# Side-chain edits in a minibinder against a PepSY-like domain

The site posed the problem of covering a β-sheet face crowded with charged groups, mostly glutamates, mixed with small polar and nonpolar residues. Burying such a surface strips water from its charges, and a partner has to repay that cost. The target was a putative beta-lactamase-inhibitor-like, PepSY-like domain-containing protein from Cytophagales.

Target sequence: MKTILLLSLLSIGTLTTVSTPSSAMTVTRPADSTPAAVKATIARLYPTVKHVKYEKENGDYEAGFTHNGKSMSVLLDASGTVKETETEIPVSALPAAVREYVAKQMPGKKIKEAAEIVDAQGMKKFEAEVGGKDLLFDTTGKPLK

Starting binder sequence: QRPAALMTPQEDADNAELKRLLALIHNGKAPVSPRYRELHDADYARRALRRAVRRQYRREQAQ

Co-folded model of the target and the binder:
Amino acid sequence: MKTILLLSLLSIGTLTTVSTPSSAMTVTRPADSTPAAVKATIARLYPTVKHVKYEKENGDYEAGFTHNGKSMSVLLDASGTVKETETEIPVSALPAAVREYVAKQMPGKKIKEAAEIVDAQGMKKFEAEVGGKDLLFDTTGKPLK
Amino acid sequence: QRPAALMTPQEDADNAELKRLLALIHNGKAPVSPRYRELHDADYARRALRRAVRRQYRREQAQ
Repeated sequence: MKTILLLSLLSIGTLTTVSTPSSAMTVTRPADSTPAAVKATIARLYPTVKHVKYEKENGDYEAGFTHNGKSMSVLLDASGTVKETETEIPVSALPAAVREYVAKQMPGKKIKEAAEIVDAQGMKKFEAEVGGKDLLFDTTGKPLK
Repeated sequence: QRPAALMTPQEDADNAELKRLLALIHNGKAPVSPRYRELHDADYARRALRRAVRRQYRREQAQ
């Protein structure tokens, strides 16, 4: 079973051709295979951002950067369409129901970091990092799988 | 036993330095430096792994 980290290192889409050369070792670095459309979307949406890290994820692309002092990640398809946006938020900005859930279900564990996630349909979710795990919640504080 | 996803002491220290640099950059007190980029990219890669695992799990549950 492949790991997701290894999947992003297995950039299968070489930049230019389906018929690959027979030499397979040390093919192009995965970070350089990011489609121009993906970079263009990020540049259009976040024109003041000076440093963006790209990673390939299962046929999609993720852009990581800092905007207005907050860590952000954006998931896009190869055509540059945004599928999901995650923005770091203060733990205090999580819905109270989320903080209450963690306090009850994971006593003694601290929420280390929090994020707001918006999908392509504009639906909002929250993420809390607890005990090395990313827990997801809807806007009412109900845990998501 | 700790979950395998917990940060090492070095990763905790690097994350603290990253947050200090970010605050300086945001407030116009420092440029986007090579050290910031190094710390940002490492932190991003670790978080991206967790997001990708989460997304893969959700895709499998939706099948």

The 63-residue binder had an N-terminal loop and two helices, with helix 2 supplying most of the contacts. All structures and effects on binding described here were computed, and none was measured at the bench. Each trial was made from, and compared with, the working design, meaning the best variant up to that point.

Trial 1. K19N+R47H+R50N made the modelled interaction much weaker. On binder helix 2, Arg47 had formed a salt bridge with target Glu113, and Arg50 with target Glu129 and Asp134, while Lys19 on helix 1 had only grazed the site. The variant could not be placed reliably. Loss of positive charge facing an acidic surface was a plausible cause, though no edit was isolated.

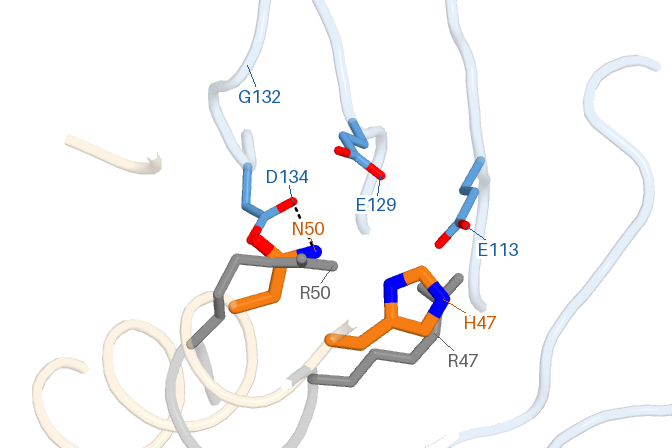
R50N and R47H near target Glu113, Glu129 and Asp134, with old side chains in gray, new ones in orange and target residues in blue. The close-ups each come from a single predicted structure, whose polar contacts are dashed; the discussion ignores those that don't recur across predictions.

Trial 2. With K19H+R37L+A52K, the modelled interaction became far weaker. Binder Arg37 had rested against target His51, and binder Ala52 against target Glu57. A lysine beside that glutamate might have looked attractive, but no dependable complex emerged, and the earlier contacts did not reveal which edit was responsible.

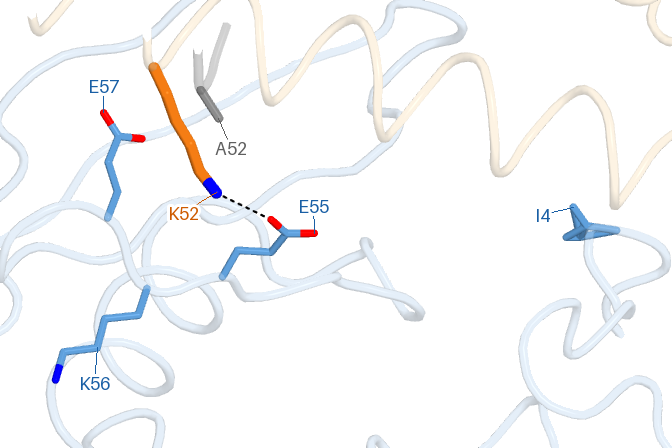
A52K beside target Glu55, Lys56 and Glu57.

Trial 3. R55Y alone left the modelled interaction much weaker. Binder Arg55 had lain against target Leu75 while bridging to target Glu57, Glu62 and Glu84. With tyrosine, the binder had no well-defined position. A neutral ring presumably could not replace a cation amid those carboxylates.

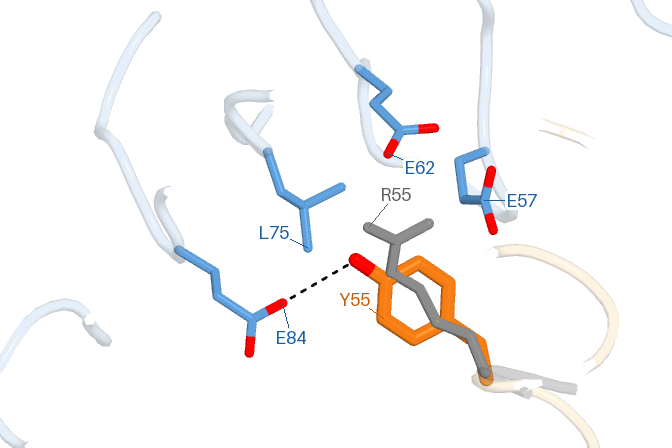
R55Y among target Glu57, Glu62, Leu75 and Glu84.

Trial 4. Y44I weakened the modelled interaction greatly. Binder Tyr44, midway along helix 2, had covered target Lys53, Glu55, Glu62, Ala63 and Gly64 and hydrogen-bonded to Glu62. Isoleucine reached only target Lys53, Gly64 and Phe65, and binder His26, Tyr36 and His40 lost contacts too. Glycine leaves a shallow opening on a sheet, which a flat ring probably filled better than a short, branched side chain.

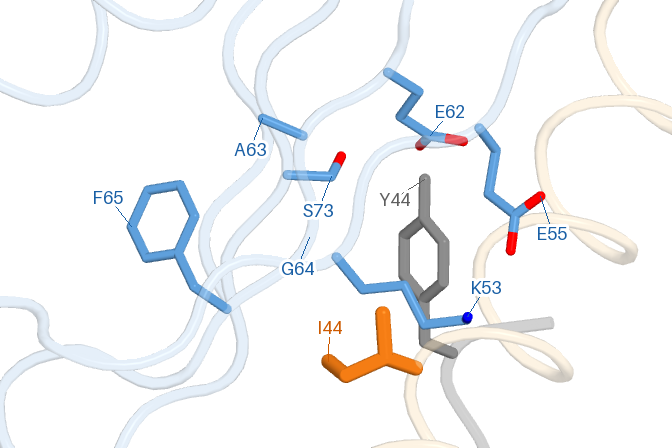
Y44I over target Lys53, Glu55, Glu62, Gly64 and Phe65.

Trial 5. After L6V+Y36R+A52V, the modelled interaction was far weaker. In the binder, Leu6 had touched target Gly131, Tyr36 had hydrogen-bonded to target Thr66, and Ala52 had sat against target Glu57. No trustworthy arrangement was predicted, so a lost hydrogen bond could not be distinguished from crowding or the lower helix propensity of valine.

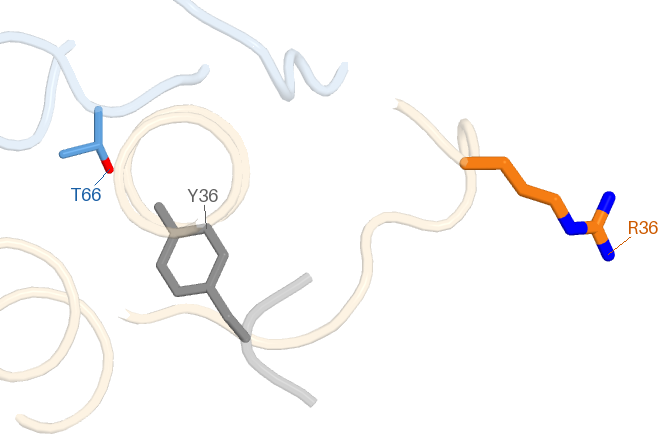
Y36R near target Thr66, with the variant laid onto the earlier design's pose.

Trial 6. L49I+R54Y+Q56V gave a much weaker modelled interaction, with no settled binding mode. Binder Leu49 and Gln56 had made no consistent target contact, whereas binder Arg54 had paired with target Glu84, Glu86 and Glu127 and leaned on Leu136. Removing that charge was the likeliest cause, although the new β-branched residues might also have strained helix 2.

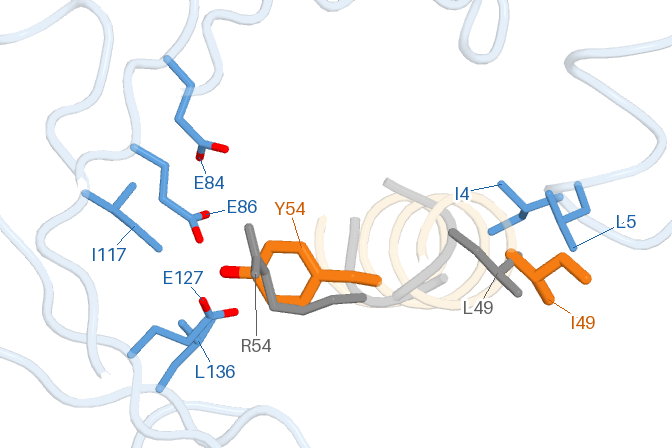
R54Y and L49I overlaid on the earlier design's pose, with target Glu84, Glu86, Glu127 and Leu136.

Trial 7. Under R55K, the modelled interaction got much weaker. Lysine preserved the charge that had faced target Glu57, Glu62 and Glu84, yet the binder could no longer be placed with confidence. Together with trial 3, this suggested a need for arginine itself, whose longer reach and broad guanidinium group can engage several carboxylates at once.

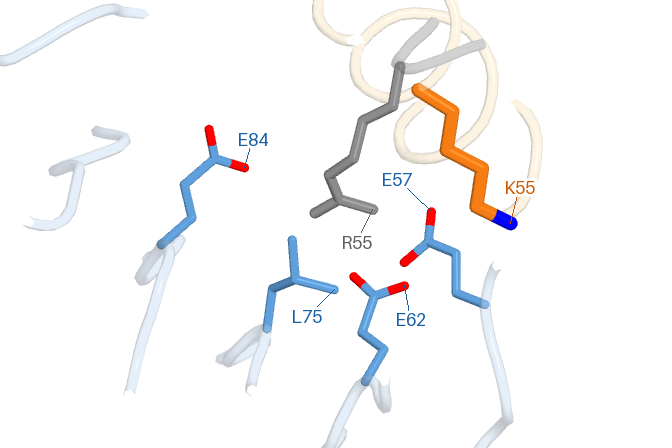
R55K with target Glu57, Glu62, Leu75 and Glu84.

Trial 8. H40Q+R50N+Q56F made the modelled interaction weaker. Binder position 40 exchanged packing on target His51 for a hydrogen bond to Thr66. Binder Asn50 lost the arginine's salt bridges and only brushed target Asp134, and binder Phe56 hardly met the target. The binder shifted, and its N-terminal loop gained backbone hydrogen bonds to target Gly132 and Asp134, apparently too little compensation.

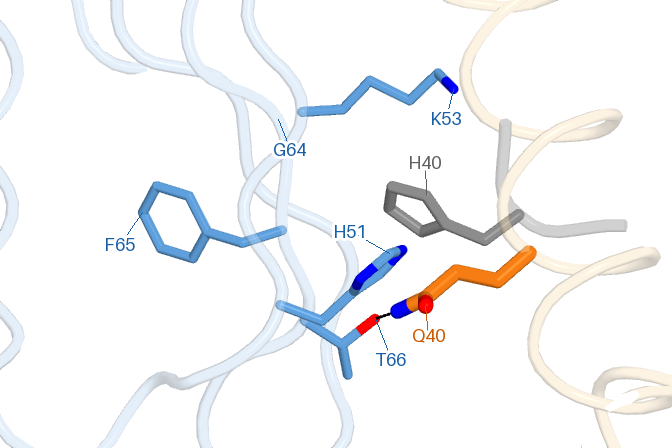
H40Q near target His51, Phe65 and Thr66.

Trial 9. The modelled interaction under M7Q+K19H+V53F was weaker. Binder Met7 had made glancing contact with target Lys112, and binder Lys19 with target Glu88 and Glu113. None of the new residues touched the target consistently. Losing a cation near those glutamates may have mattered, but the contacts explained little.

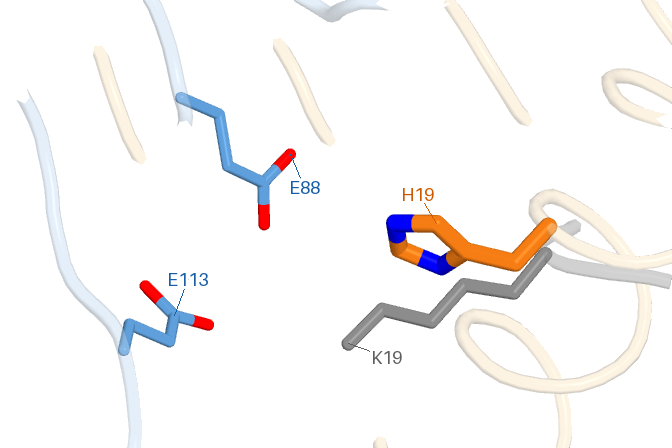
K19H with target Glu88 and Glu113.

Trial 10. R50W by itself weakened the modelled interaction. The binder's tryptophan still lay against target Asp134 and hydrogen-bonded to it, but the position's salt bridges to target Glu129 and Asp134 were gone. Binder Arg2 picked up target Glu113 and Glu129 without making good the loss. Position 50 therefore seemed to benefit from charge as well as bulk.

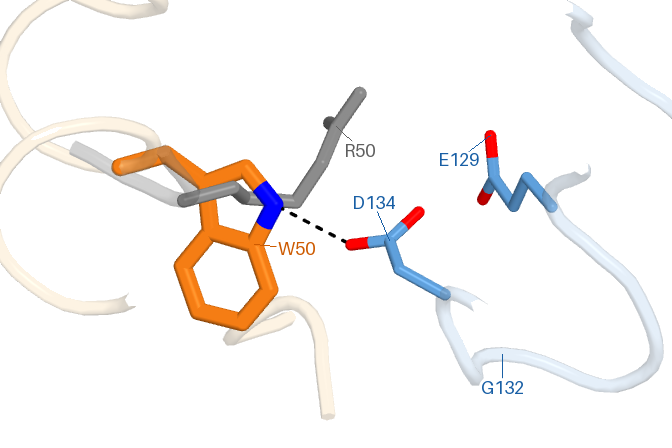
R50W beside target Glu129, Gly132 and Asp134.

Trial 11. L18F made the modelled interaction much stronger. Leu18 on binder helix 1 had lacked a steady target contact, whereas phenylalanine reached target Thr66. Salt bridges also appeared from binder Arg46 to target Glu113 and from binder Arg47 to target Glu88. The larger ring probably filled a gap and helped seat both helices. This variant became the working design.

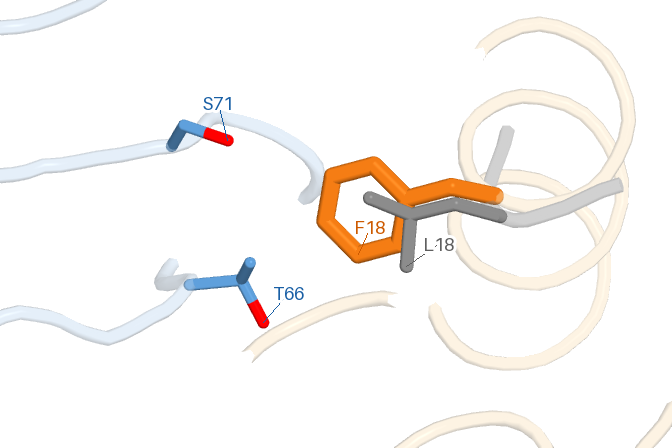
L18F near target Thr66 and Ser71.

Trial 12. With D41S+A48H+Y57W, the modelled interaction turned far weaker, and the binder's placement was uncertain. Binder Asp41 had hydrogen-bonded to target His51, binder Ala48 had just reached target Glu62, and binder Tyr57 had no regular partner. Histidine may have been too large for the alanine's space, or the hydrogen bond may have been missed.

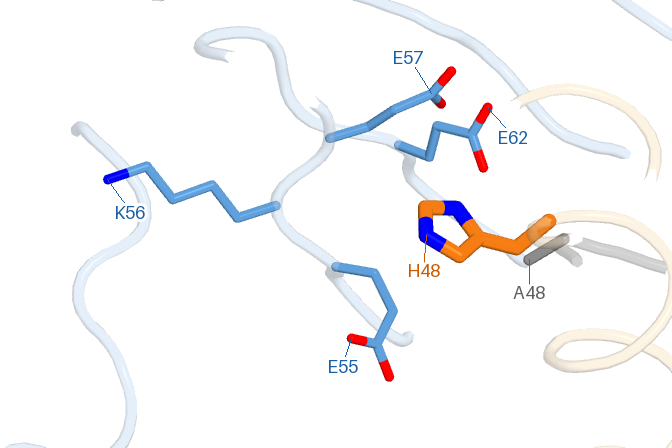
A48H among target Glu55, Glu57 and Glu62.

Trial 13. R2Q+A5V+Y44F produced a stronger modelled interaction. In the binder's loop, Gln2 lay against target Lys133 and hydrogen-bonded to the backbone of Asp134, while Val5 paired backbone to backbone with target Gly132. Binder Phe44 gave up the hydrogen bond to target Glu62 but still covered the patch around Gly64, suggesting that the ring mattered more than the hydroxyl. The gain could not be assigned to one edit, and all three were carried forward.

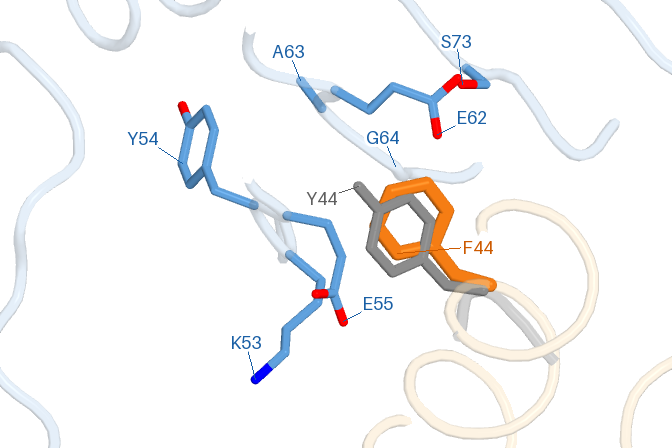
Y44F over target Lys53, Glu55, Glu62, Ala63 and Gly64.

Trial 14. P3V+A4L+R47P left the modelled interaction much weaker, without a credible bound arrangement. Binder Pro3 and Ala4 had lain beside target Gly132 and Lys133, and binder Arg47 had paired with target Glu113. Proline inside helix 2 removed both that charge and a backbone hydrogen-bond donor, making it the leading suspect, though the loop edits could have contributed.

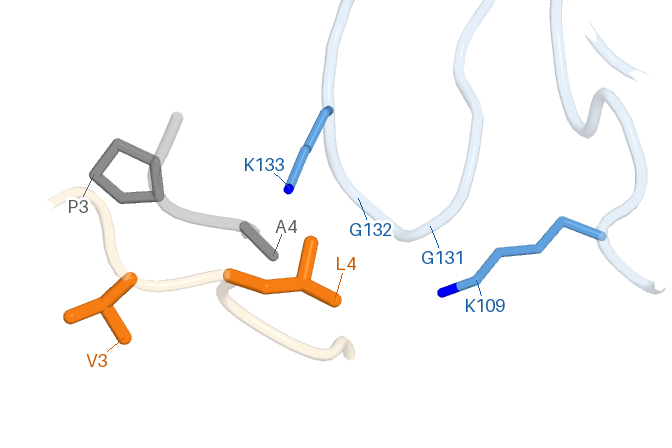
A4L and P3V superimposed on the earlier design's pose, near target Gly131, Gly132 and Lys133.

Trial 15. Following L22Y+Y36S+R54V, the modelled interaction got weaker. Binder Tyr22 kept the leucine's contact with target Thr66 but not with Gly69, and binder Ser36 no longer reached Thr66. Binder Val54 still touched target Asp134 but lost Leu136 and the salt bridge to Glu127. Each edit removed something, so the cost may have been shared.

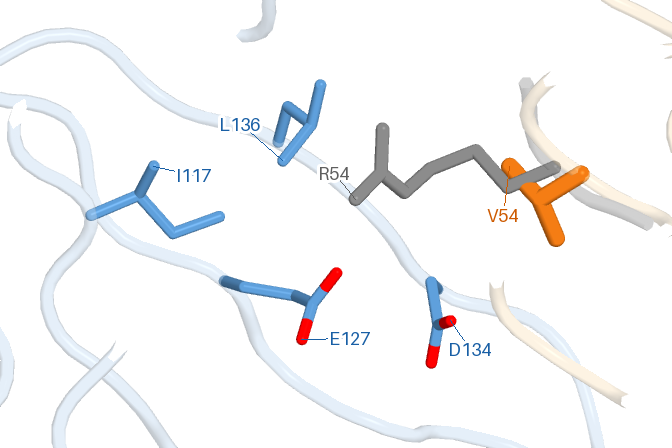
R54V with target Glu127, Asp134 and Leu136.

Trial 16. F44V+R47N+R50L weakened the modelled interaction sharply. These edits removed the binder's ring over target Gly64 along with arginines that had bridged to target Glu113, Glu129 and Asp134. No reliable complex remained to inspect. The result agreed with the single edits in trials 4 and 10, but did not establish the separate worth of binder Arg47.

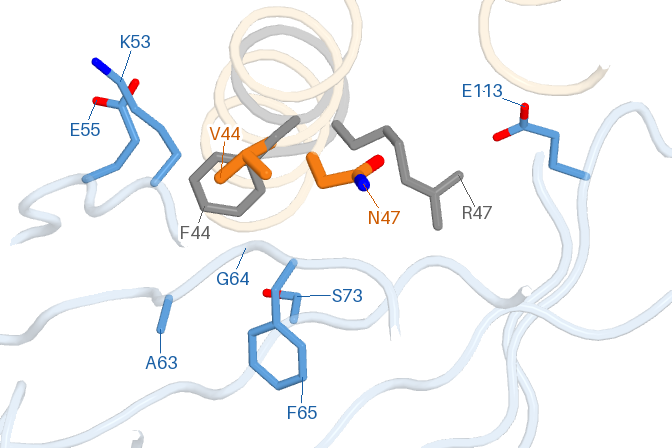
F44V and R47N laid onto the earlier design's pose, with target Lys53, Gly64, Phe65 and Glu113.

Trial 17. H40F+F44L+R58E resulted in a weaker modelled interaction. Binder Phe40 met target Phe65 and Thr66 but lost His51 and the histidine's hydrogen bond to the Phe65 backbone. Binder Leu44 covered only target Lys53 and Gly64. Binder Arg58 had rested on target Leu136 and Lys145 and hydrogen-bonded to the nearby backbone, whereas glutamate scarcely reached them. Reduced coverage and added negative charge were both plausible costs.

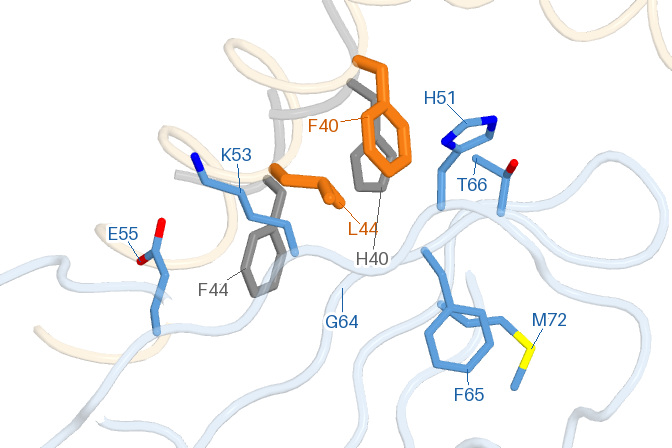
F44L and H40F near target His51, Lys53, Gly64, Phe65 and Thr66.

Trial 18. With H26Q+R55M+R58E, the modelled interaction became much weaker. Binder Gln26 kept a hydrogen bond to the backbone of target Gly69, but binder Met55 lost all the arginine's salt bridges and merely skimmed target Glu57. Binder Glu58 again made little contact. Given trials 3 and 7, the edit at position 55 probably accounted for much of the decline.

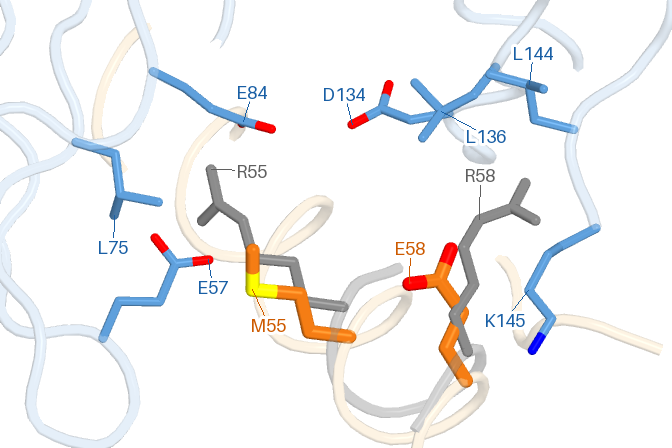
R55M and R58E with target Glu57, Glu84, Leu136 and Lys145.

Trial 19. R37T+D43Y+R58Y made the modelled interaction stronger. Binder Asp43 had held a like charge close to target Glu113, whereas tyrosine hydrogen-bonded to that glutamate and lay against it and target Ser71. Binder Tyr58 covered target Leu136, Leu144 and Lys145 and hydrogen-bonded to the Leu136 backbone. Binder Thr37 preserved contact with target His51, although binder His40 lost target Gly64 and Phe65. Relief of repulsion and added packing could both have helped, and the edits were kept together.

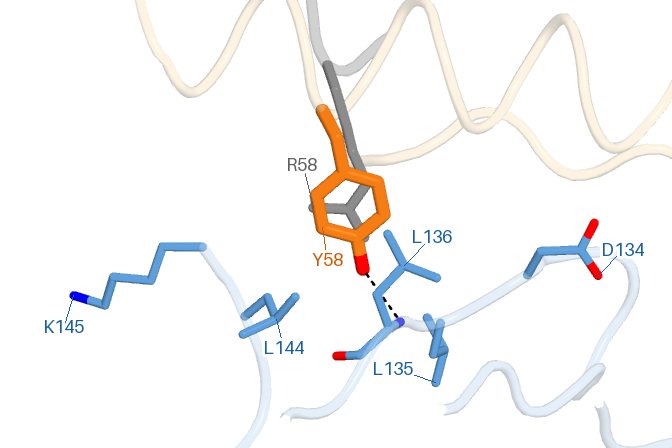
R58Y beside target Leu136, Leu144 and Lys145.

The best design overall came from trial 19 and carried R2Q+A5V+L18F+R37T+D43Y+Y44F+R58Y. Its modelled interaction was much stronger than that of the start, and its interface was predicted with confidence.

Final binder sequence: QQPAVLMTPQEDADNAEFKRLLALIHNGKAPVSPRYTELHDAYFARRALRRAVRRQYYREQAQ

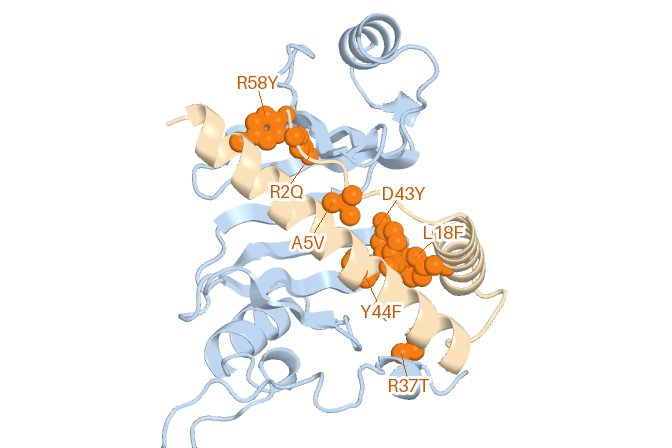
The whole final complex, with the target in pale blue, the binder in pale orange and side chains that differ from the start as orange spheres.

The predictions favored a binder that laid arginines along helix 2, at positions 47, 50, 51, 54 and 55, against the target's acidic strands. The evidence was firmest for binder Arg55, which even lysine could not replace, and next for Arg50. Support for Arg47 and Arg54 came from combined edits, and for Arg51 from contacts alone.

They also favored aromatic rings around those charges: phenylalanine or tyrosine at binder position 44 over target Gly64, and phenylalanine at binder position 18 against target Thr66. Binder Tyr43 and Tyr58 were favored within a group of edits, as was an N-terminal loop hydrogen-bonded to the backbone of target Gly132 and Asp134. Binder Tyr36, His40 and Asp41 remained as polar partners for target Thr66 and His51.

The clearest things to avoid in the binder were replacing Arg50 or Arg55 and putting an aliphatic side chain at position 44. Combined edits argued more tentatively against acidic residues at 43 or 58, larger side chains at Ala48 or Ala52, and proline within helix 2.